Substitutions in a minibinder against a Bet v I/Major latex protein

The starting design is a 75-residue minibinder that sits along a strand of its target, a Bet v I/Major latex protein domain-containing protein from Mesangiospermae. All structures and binding outcomes here come from computation, not experiment.

Target: MHGQVSNELEVDVPASKVWEIYGTTKLPQLTQEALKDFVEKVEIVGDGGVGSTVKIVFVPGVIPGITWYKKKYTKVDNENRVKETEDVEGGYLDLGFTLYRVRFEIIEKDKDSSIIKSTVEYDLKDEAAANASIISIAPYAKLAQAAKEQLIKTKA

Starting design: NNITMEKIVILQGEEFTLKTEITDDYVLMTLSSEKSGKVFKVQLDVRDDDTEEDVLAKYELVKPIADKNIKKFLQ

In silico complex, binder last:
């Protein structure tokens, strides 16, 4: 079974400024600062380019049946402002997911505004279809809100 | 053969449009607000070999996925 969940957030900041966070290692730094209710720890190996890995350790009980997972950066497209990660170990892969991909897209709305689009795309074994209900966009929606607040604050 | 349903829902004092689309390619629920520009989507793909029963089952799966994610999205 293939599915996806997404969230869009409008930001009154140029797409290039949003991408300075999302396209670099500033994004995992912001994750540690802004998402303390979801994420206990973020560990990065690599420079933030394709092939870099990230281990996410969750606050206990935030996601039922999951304590940690590892993901790999599979796409960092500076021209189109797209970043993708795929899970490689633990977490959702232990619950019947055969693909768990996150995509961030920074879409220019006009020269002074943009859209942060966050997508979770997944393949799930048909016998585990009920586990689709554990998919949550909330951490990525909160991350986008935190990025927006940071960028608006520095603009002022 | 596309089916579209729309309704207005109030979530945390804000008006949202909830749109459901059932097509040959996907079952999609979209929650959107013109006021804040917030958009949330849940999609399950429809396979070429899916029966009408399979599509209905996917519609029944999309609803709790959307409900759970909408609650967390608006925290």
């Amino acid at each position: 079974m293939h599915g996806q969940v997404s969230n869009e957030l409008e930001v009154d900041v140029p797409a290039s400024k949003v991408w300075e966070i999302y396209g670099t290692t500033k994004l995992p730094q912001l994750t540690q600062e802004a998402l303390k209710d979801f994420v206990e720890k973020v560990e990065i190996v690599g420079d933030g380019g394709v092939g870099s890995t990230v281990k996410i350790v969750f606050v206990p009980g935030v996601i039922p049946g999951i304590t940690w997972y590892k993901k790999k950066y599979t796409k960092v497209d500076n021209e189109n402002r797209v970043k993708e990660t795929e899970d490689v170990e633990g977490g959702y892969l232990d619950l019947g997911f055969t693909l768990y991909r996150v995509r961030f897209e920074i879409i220019e709305k006009d020269k002074d505004s943009s859209i942060i689009k966050s997508t979770v795309e997944y393949d799930l074994k048909d016998e585990a279809a009920a586990n689709a209900s554990i998919i949550s966009i909330a951490p990525y929606a909160k991350l986008a809100q935190a990025a927006k607040e940071q960028l608006i604050k520095t603009k002022a | 053969n596309n089916i579209t349903m729309e309704k207005i829902v109030i979530l945390q004092g804000e008006e949202f449009t909830l749109k459901t689309e059932i097509t040959d390619d996907y079952v999609l629920m979209t929650l959107s607000s013109e006021k804040s520009g917030k958009v949330f989507k849940v999609q399950l793909d429809v396979r070429d070999d899916d029966t009408e029963e399979d599509v209905l089952a996917k519609y029944e799966l999309v609803k709790p996925i959307a409900d759970k994610n909408i609650k967390k999205f608006l925290q």

The binder's fourth strand pairs with the target's opening strand, with backbone hydrogen bonds joining binder Val39, Lys41, Gln43 and Asp45 to target Glu8, Ser6, Gln4 and His2, respectively. Alongside, the binder's helix meets target Met1, Asn7 and the stretch from Ala132 to Ala141, while binder Arg47 forms a salt bridge with target Asp126. Every substitution is made in the binder, on the current lead, which is initially this design.

Val42 rests on target Val5, Asp45 pairs with target His2, and Ile65 meets target Ala132. Does the binder attach better after Val42 to Phe, Asp45 to Asn and Ile65 to Ala?

Result: No, it is predicted to attach far less well. No reliable binding arrangement emerges, and the loss cannot be assigned to any one substitution.

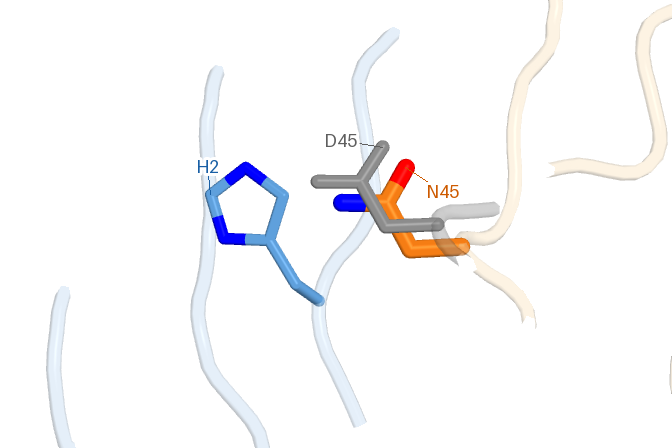
Asp45 to Asn beside target His2, with the old side chain gray, the new one orange and the target blue. These views use one predicted model apiece and draw its polar contacts as dashes; the description keeps to bonds found in a majority of the models.

Val39 hydrogen-bonds through its backbone to target Asn7 and Glu8, and leans on the latter. With Val39 to His, is binding tightened or loosened?

Result: Loosened, by the prediction. Histidine keeps those contacts, but binder Lys41 now lies near target Lys117, and repulsion between them may contribute.

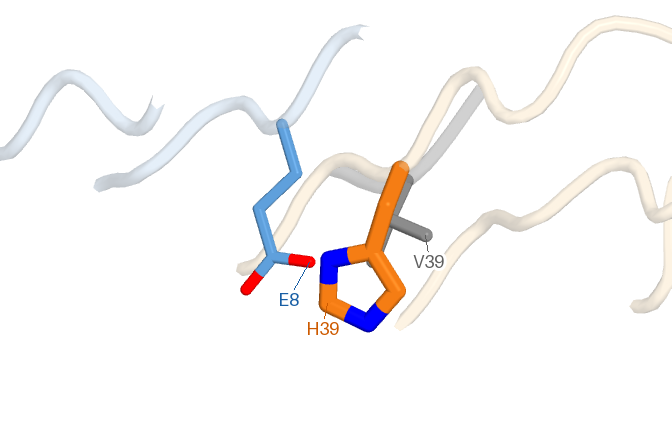
Val39 to His beside target Glu8.

Should Val39 to Asp, at that same spot against target Glu8, be considered a downgrade?

Result: Yes, a large predicted downgrade, with no dependable placement of the binder. Aspartate may repel Glu8, and it generally suits strands poorly.

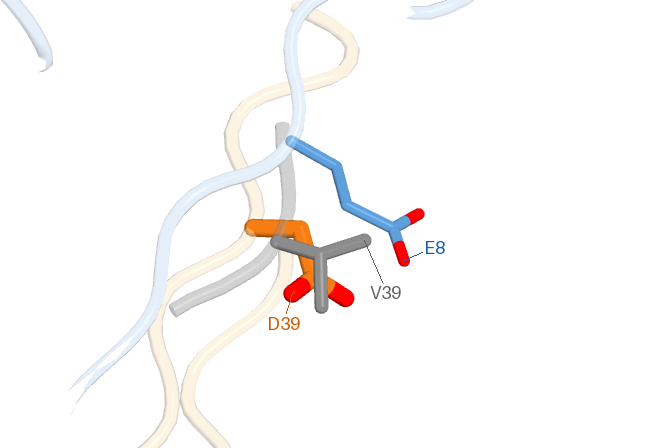
Val39 to Asp beside target Glu8.

Gln43 pairs with target Gln4 and lies against it. Is Gln43 to Asp expected to increase affinity?

Result: No; a large decrease is expected. The backbone bond survives without the packing. A short, negatively charged side chain may unsettle the middle of the paired strand.

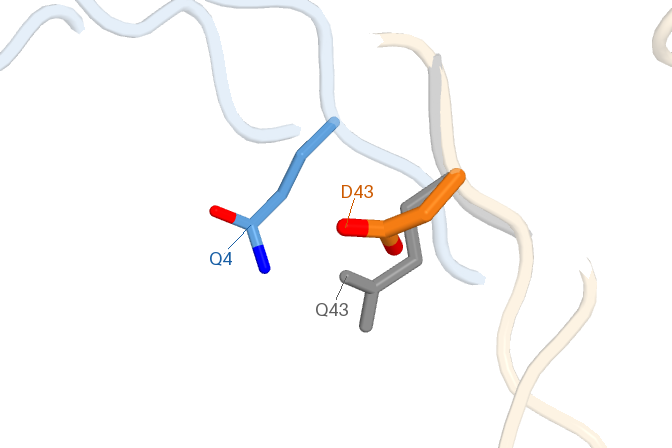
Gln43 to Asp beside target Gln4.

On the helix, Lys68 grazes target Ser133. What does Lys68 to Tyr do for binding?

Result: Essentially nothing, as modelled. The ring skims target Ser133 through Ser136, apparently too lightly to matter.

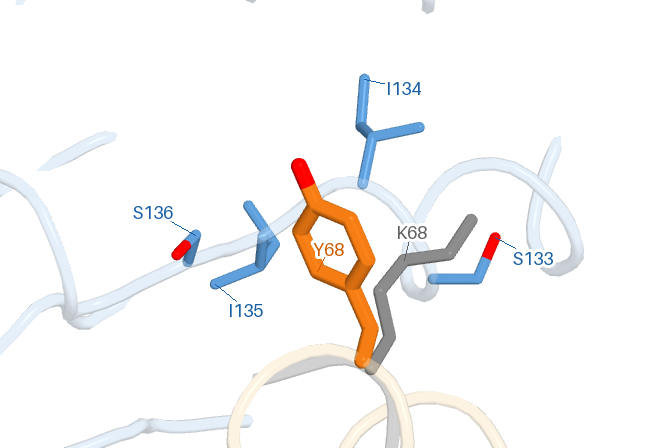
Lys68 to Tyr with target Ser133, Ile134, Ile135 and Ser136.

Will Val39 to Arg, replacing the valine against target Glu8, let the binder engage more strongly?

Result: No, about as strongly in the prediction. The strand contacts persist and binder Lys72 reaches target Ala138. No salt bridge to Glu8 appears, which may be why the opposite charge brings no gain.

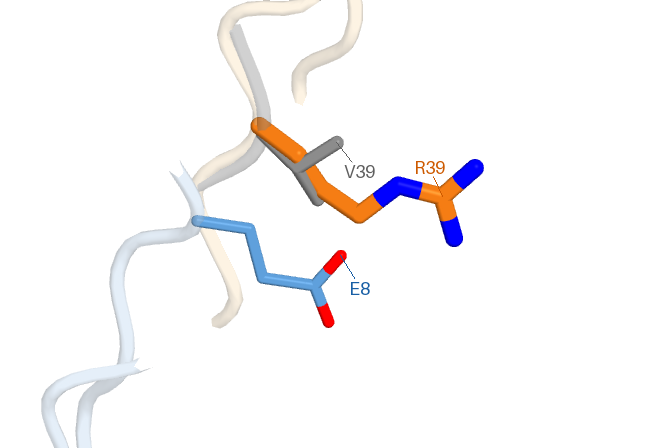
Val39 to Arg beside target Glu8.

Lys72, on the helix, brushes target Ser136 and Ala138. Does the binder attach better after Lys72 to Arg?

Result: No, modelled attachment is about as before. Arginine settles against Ser136, but this exchange of positive side chains seems to add little.

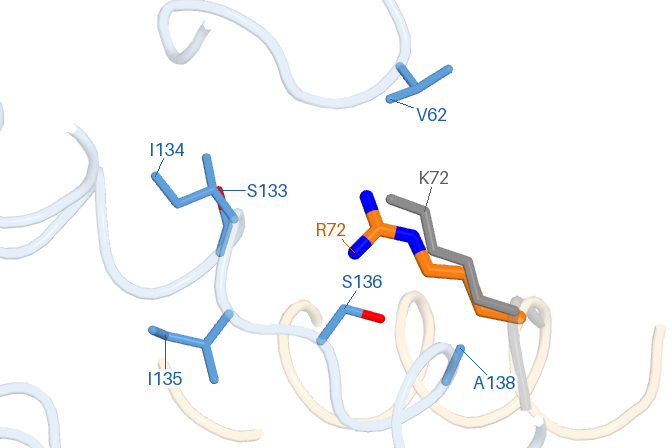
Lys72 to Arg among target residues including Ser136 and Ala138.

Gly37, on the pairing strand, has only faint contact with target Glu8 and Glu10. Does Gly37 to Tyr tighten or loosen binding?

Result: It loosens predicted binding, although the ring lies against Glu10. The contacts do not explain the loss.

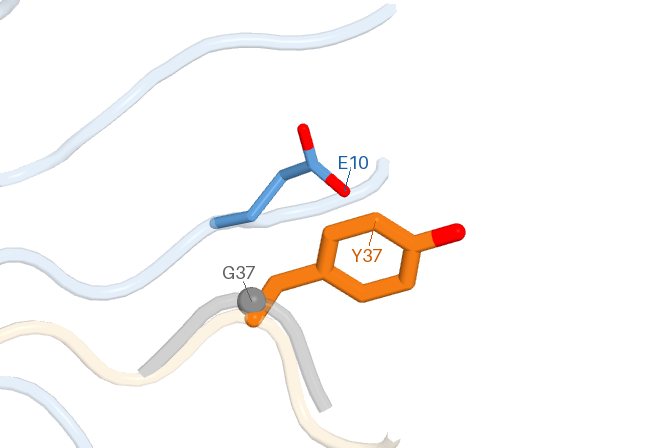
Gly37 to Tyr beside target Glu10.

At the strand's other end, Asp45 pairs with and rests on target His2. Is the Asp45 to Phe variant a downgrade from the current lead?

Result: Yes, a severe computed downgrade, leaving the binder's position uncertain. A bulky hydrophobic ring may be a poor replacement for a small acid beside histidine.

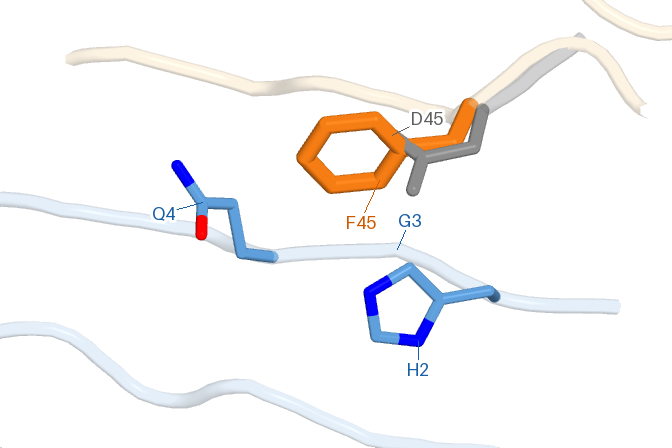
Asp45 to Phe with target His2, Gly3 and Gln4.

Is Asp45 to Tyr, again opposite target His2, expected to increase affinity?

Result: No; a large decrease is expected. Tyrosine keeps the His2 contacts and adds target Gly3, while binder Asn69 meets target Ser136. These contacts leave the drop unexplained, though both rings remove a possibly useful charge.

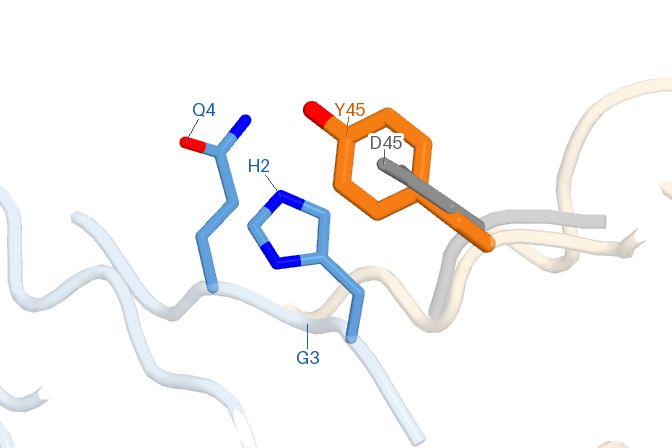
Asp45 to Tyr with target His2, Gly3 and Gln4.

Along the helix, Leu61 meets target Met1, Lys68 grazes target Ser133, and Phe73 rests on target Asn7 and Ala141. How do Leu61 to Ser, Lys68 to Arg and Phe73 to Trp affect binding?

Result: No net effect is predicted. Serine loses Met1, arginine presses against Ser133, and tryptophan only skims target Asn7, Ala138 and Ala141. Gains and losses may cancel. The starting design remains the current lead.

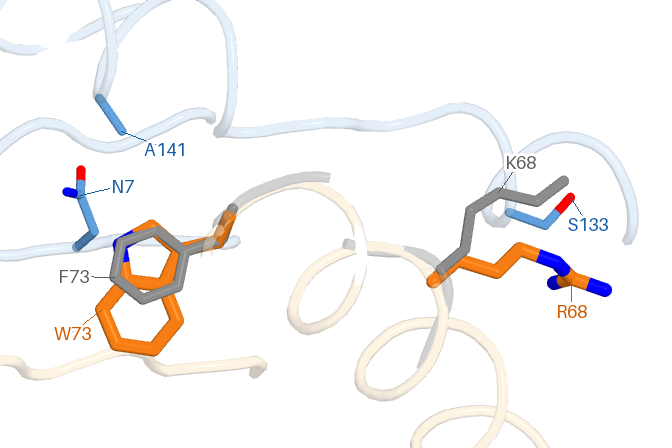
Phe73 to Trp and Lys68 to Arg with target Asn7, Ser133 and Ala141.

Phe40, on the pairing strand, lies against target Val5 and Ile137. Will Phe40 to Leu let the binder engage more strongly?

Result: Yes, more strongly as modelled, and this variant becomes the current lead. Leucine only brushes target Val5, Ser6 and Ile137. Binder Lys72 gains packing against target Ala138, while binder Phe73 loses it against target Ala141. The contacts offer no clear explanation, but a smaller hydrophobic side chain may let strand and helix settle more comfortably.

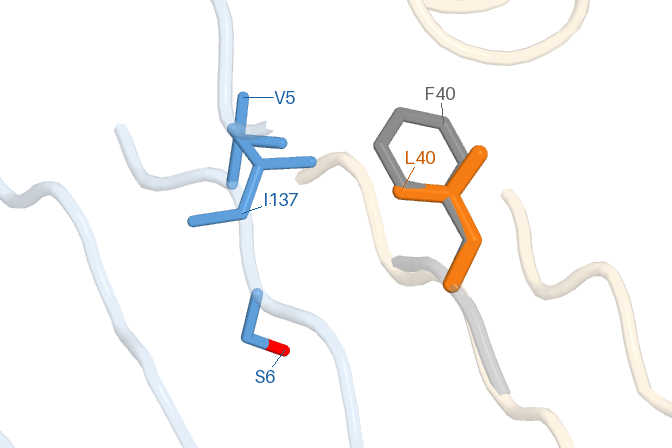
Phe40 to Leu with target Val5, Ser6 and Ile137.

From the helix, Asn69 hydrogen-bonds to the backbone of target Ile135 and Ile137. Does the binder attach better after Asn69 to Glu?

Result: Yes, it is predicted to attach better, so Glu69 joins Leu40 in the current lead. Glutamate keeps a bond to Ile137 and both bonds to and rests on target Ser136. Binder Leu44, Ile65 and Lys72 gain contacts with target Tyr122, Ser133 and Ser136, respectively, while binder Lys68 loses its packing on Ser133. A carboxylate plausibly suits this spot, where a target loop enters a helix and offers hydrogen-bond donors.

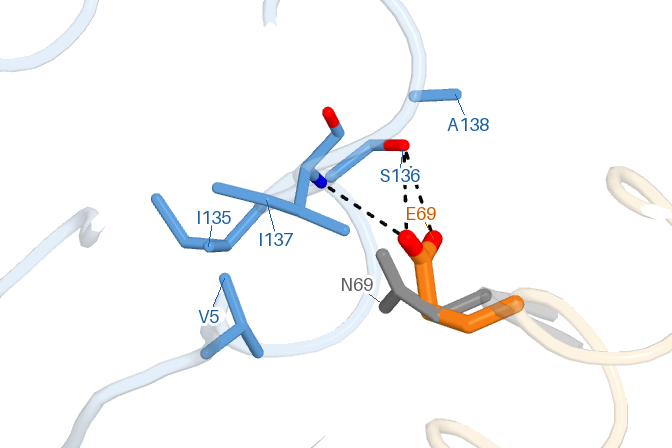
Asn69 to Glu with target Val5 and Ile135 through Ala138.

Lys72 now bonds to target Ser136 and rests on target Ala138, Phe73 grazes target Asn7, and Leu74 has no lasting target contact. With Lys72 to Glu, Phe73 to Leu and Leu74 to Tyr, is binding tightened or loosened?

Result: Tightened, by the prediction, and all three enter the current lead. Glu72 keeps the lysine's contacts, Leu73 nestles against target Ile137, Ala138 and Ala141, and Tyr74 hydrogen-bonds to Asn7. Better hydrophobic fit and the added bond could both help, but no substitution is isolated here.

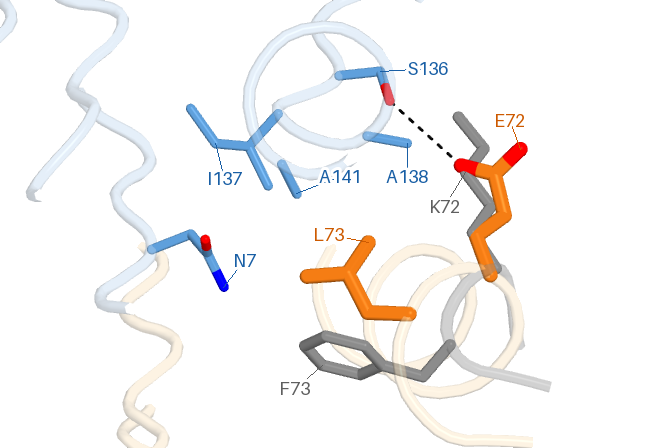
Phe73 to Leu and Lys72 to Glu with target Asn7, Ser136, Ile137, Ala138 and Ala141.

Glu72 bonds to target Ser136 and leans on target Ala138. Should Glu72 to Leu count as a downgrade?

Result: No, it is a lateral move in predicted binding, and Glu72 stays. Leucine retains only the Ala138 contact, suggesting that this position's hydrogen bond is dispensable.

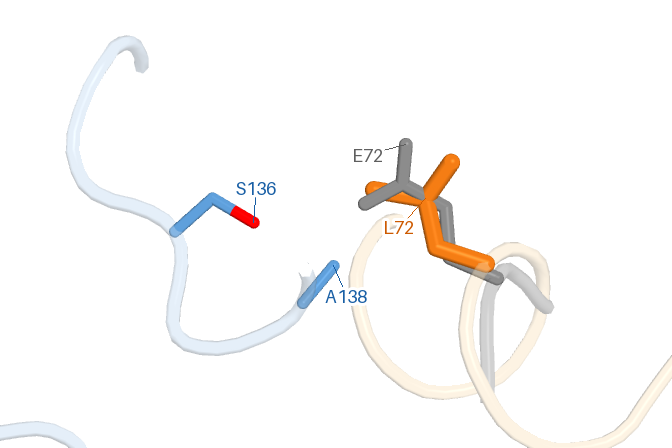
Glu72 to Leu with target Ser136 and Ala138.

Gln43 pairs with target Gln4, Leu44 rests on target Met1 and Tyr122, and Glu69 bonds to target Ser136 and Ile137. Are Gln43 to Arg, Leu44 to Ile and Glu69 to Asn expected to increase affinity?

Result: No; little change is expected, and the current lead stands. Arg43 keeps only the backbone pairing, Ile44 keeps only Met1, and Asn69 bonds to the backbone of target Ile135 and Ile137. Binder Ile65 and Lys68 lose contacts with target Ser133, and binder Tyr74 loses its bond to target Asn7. Why these losses cost so little is unclear, and glutamate's earlier advantage may depend on context.

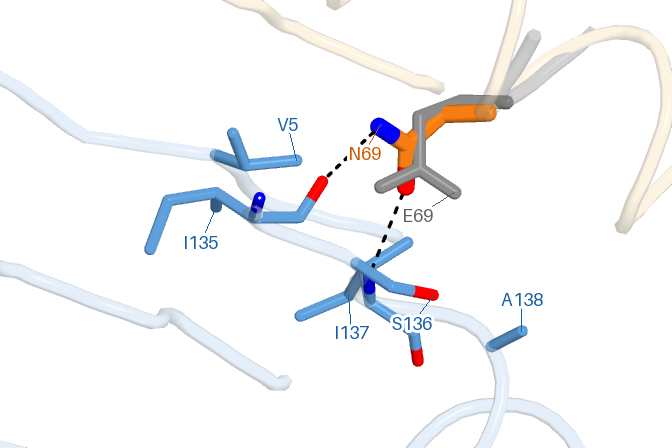
Glu69 to Asn with target Val5 and Ile135 through Ala138.

Gly37 still only skims target Glu8 and Glu10. What does Gly37 to Asn do for binding?

Result: No appreciable effect is computed, so glycine stays. Asparagine touches and hydrogen-bonds to Glu10, but that bond may merely replace one with water.

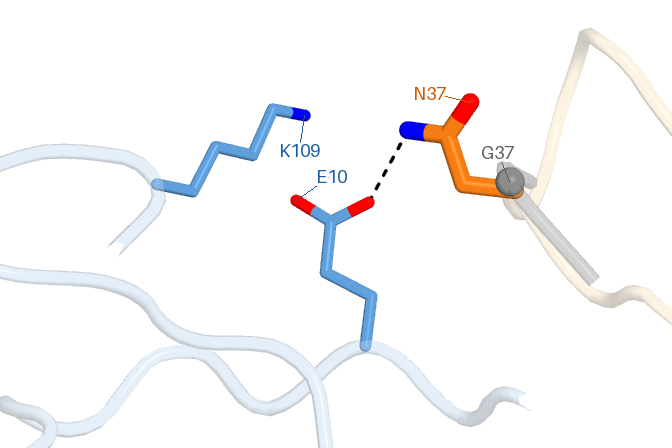
Gly37 to Asn with target Glu10 and Lys109.

Val39 retains its backbone bonds to target Asn7 and Glu8. Will Val39 to Asn let the binder engage more strongly?

Result: No, about as strongly as before in the model, and valine stays. Asparagine preserves those bonds and the packing against Glu8, perhaps tolerated because it is compact and, unlike aspartate, uncharged.

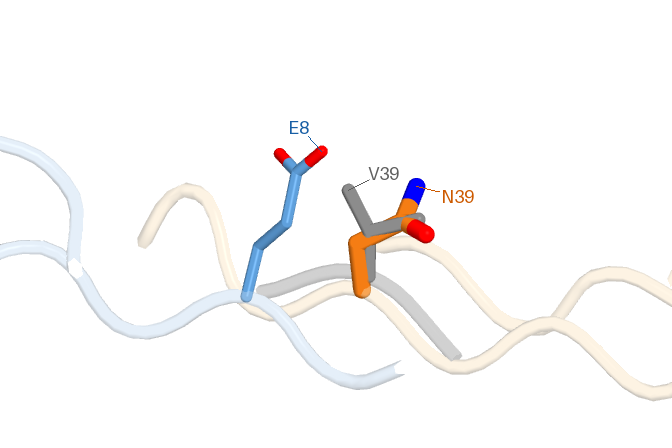
Val39 to Asn beside target Glu8.

The best design overall carries Phe40 to Leu, Asn69 to Glu, Lys72 to Glu, Phe73 to Leu and Leu74 to Tyr. Its interface is confidently modelled, and its predicted binding is far better than that of the starting design.

Final design: NNITMEKIVILQGEEFTLKTEITDDYVLMTLSSEKSGKVLKVQLDVRDDDTEEDVLAKYELVKPIADKEIKELYQ

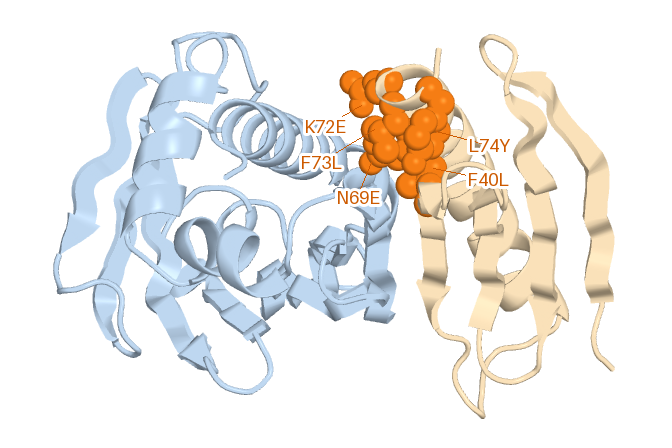
The whole final complex, with the target pale blue, the binder pale orange and side chains that differ from the start as orange spheres.

What does this target want from a binder? The predictions favor a strand paired with target His2 through Glu8 by way of binder positions 39, 41, 43 and 45. Between them belong moderately sized hydrophobic side chains: leucine rather than phenylalanine at 40, Val42 against target Val5, and Leu44 against target Met1 and Tyr122. The best design also retains the salt bridge from Arg47 to target Asp126 and the helix packing of Leu61 and Ile65, though none was tested alone.

On the helix, the predictions favor a hydrogen-bond acceptor at 69 facing target Ser136 and Ile137, with glutamate ahead in the direct comparison. They favor Glu72, Leu73 and Tyr74 as a set, covering the hydrophobic patch of target Ile137, Ala138 and Ala141 and bonding to target Asn7; leucine serves about as well at 72. They disfavor aspartate at 39 or 43, histidine at 39, tyrosine at 37, and phenylalanine or tyrosine at 45, all along the binder's pairing strand.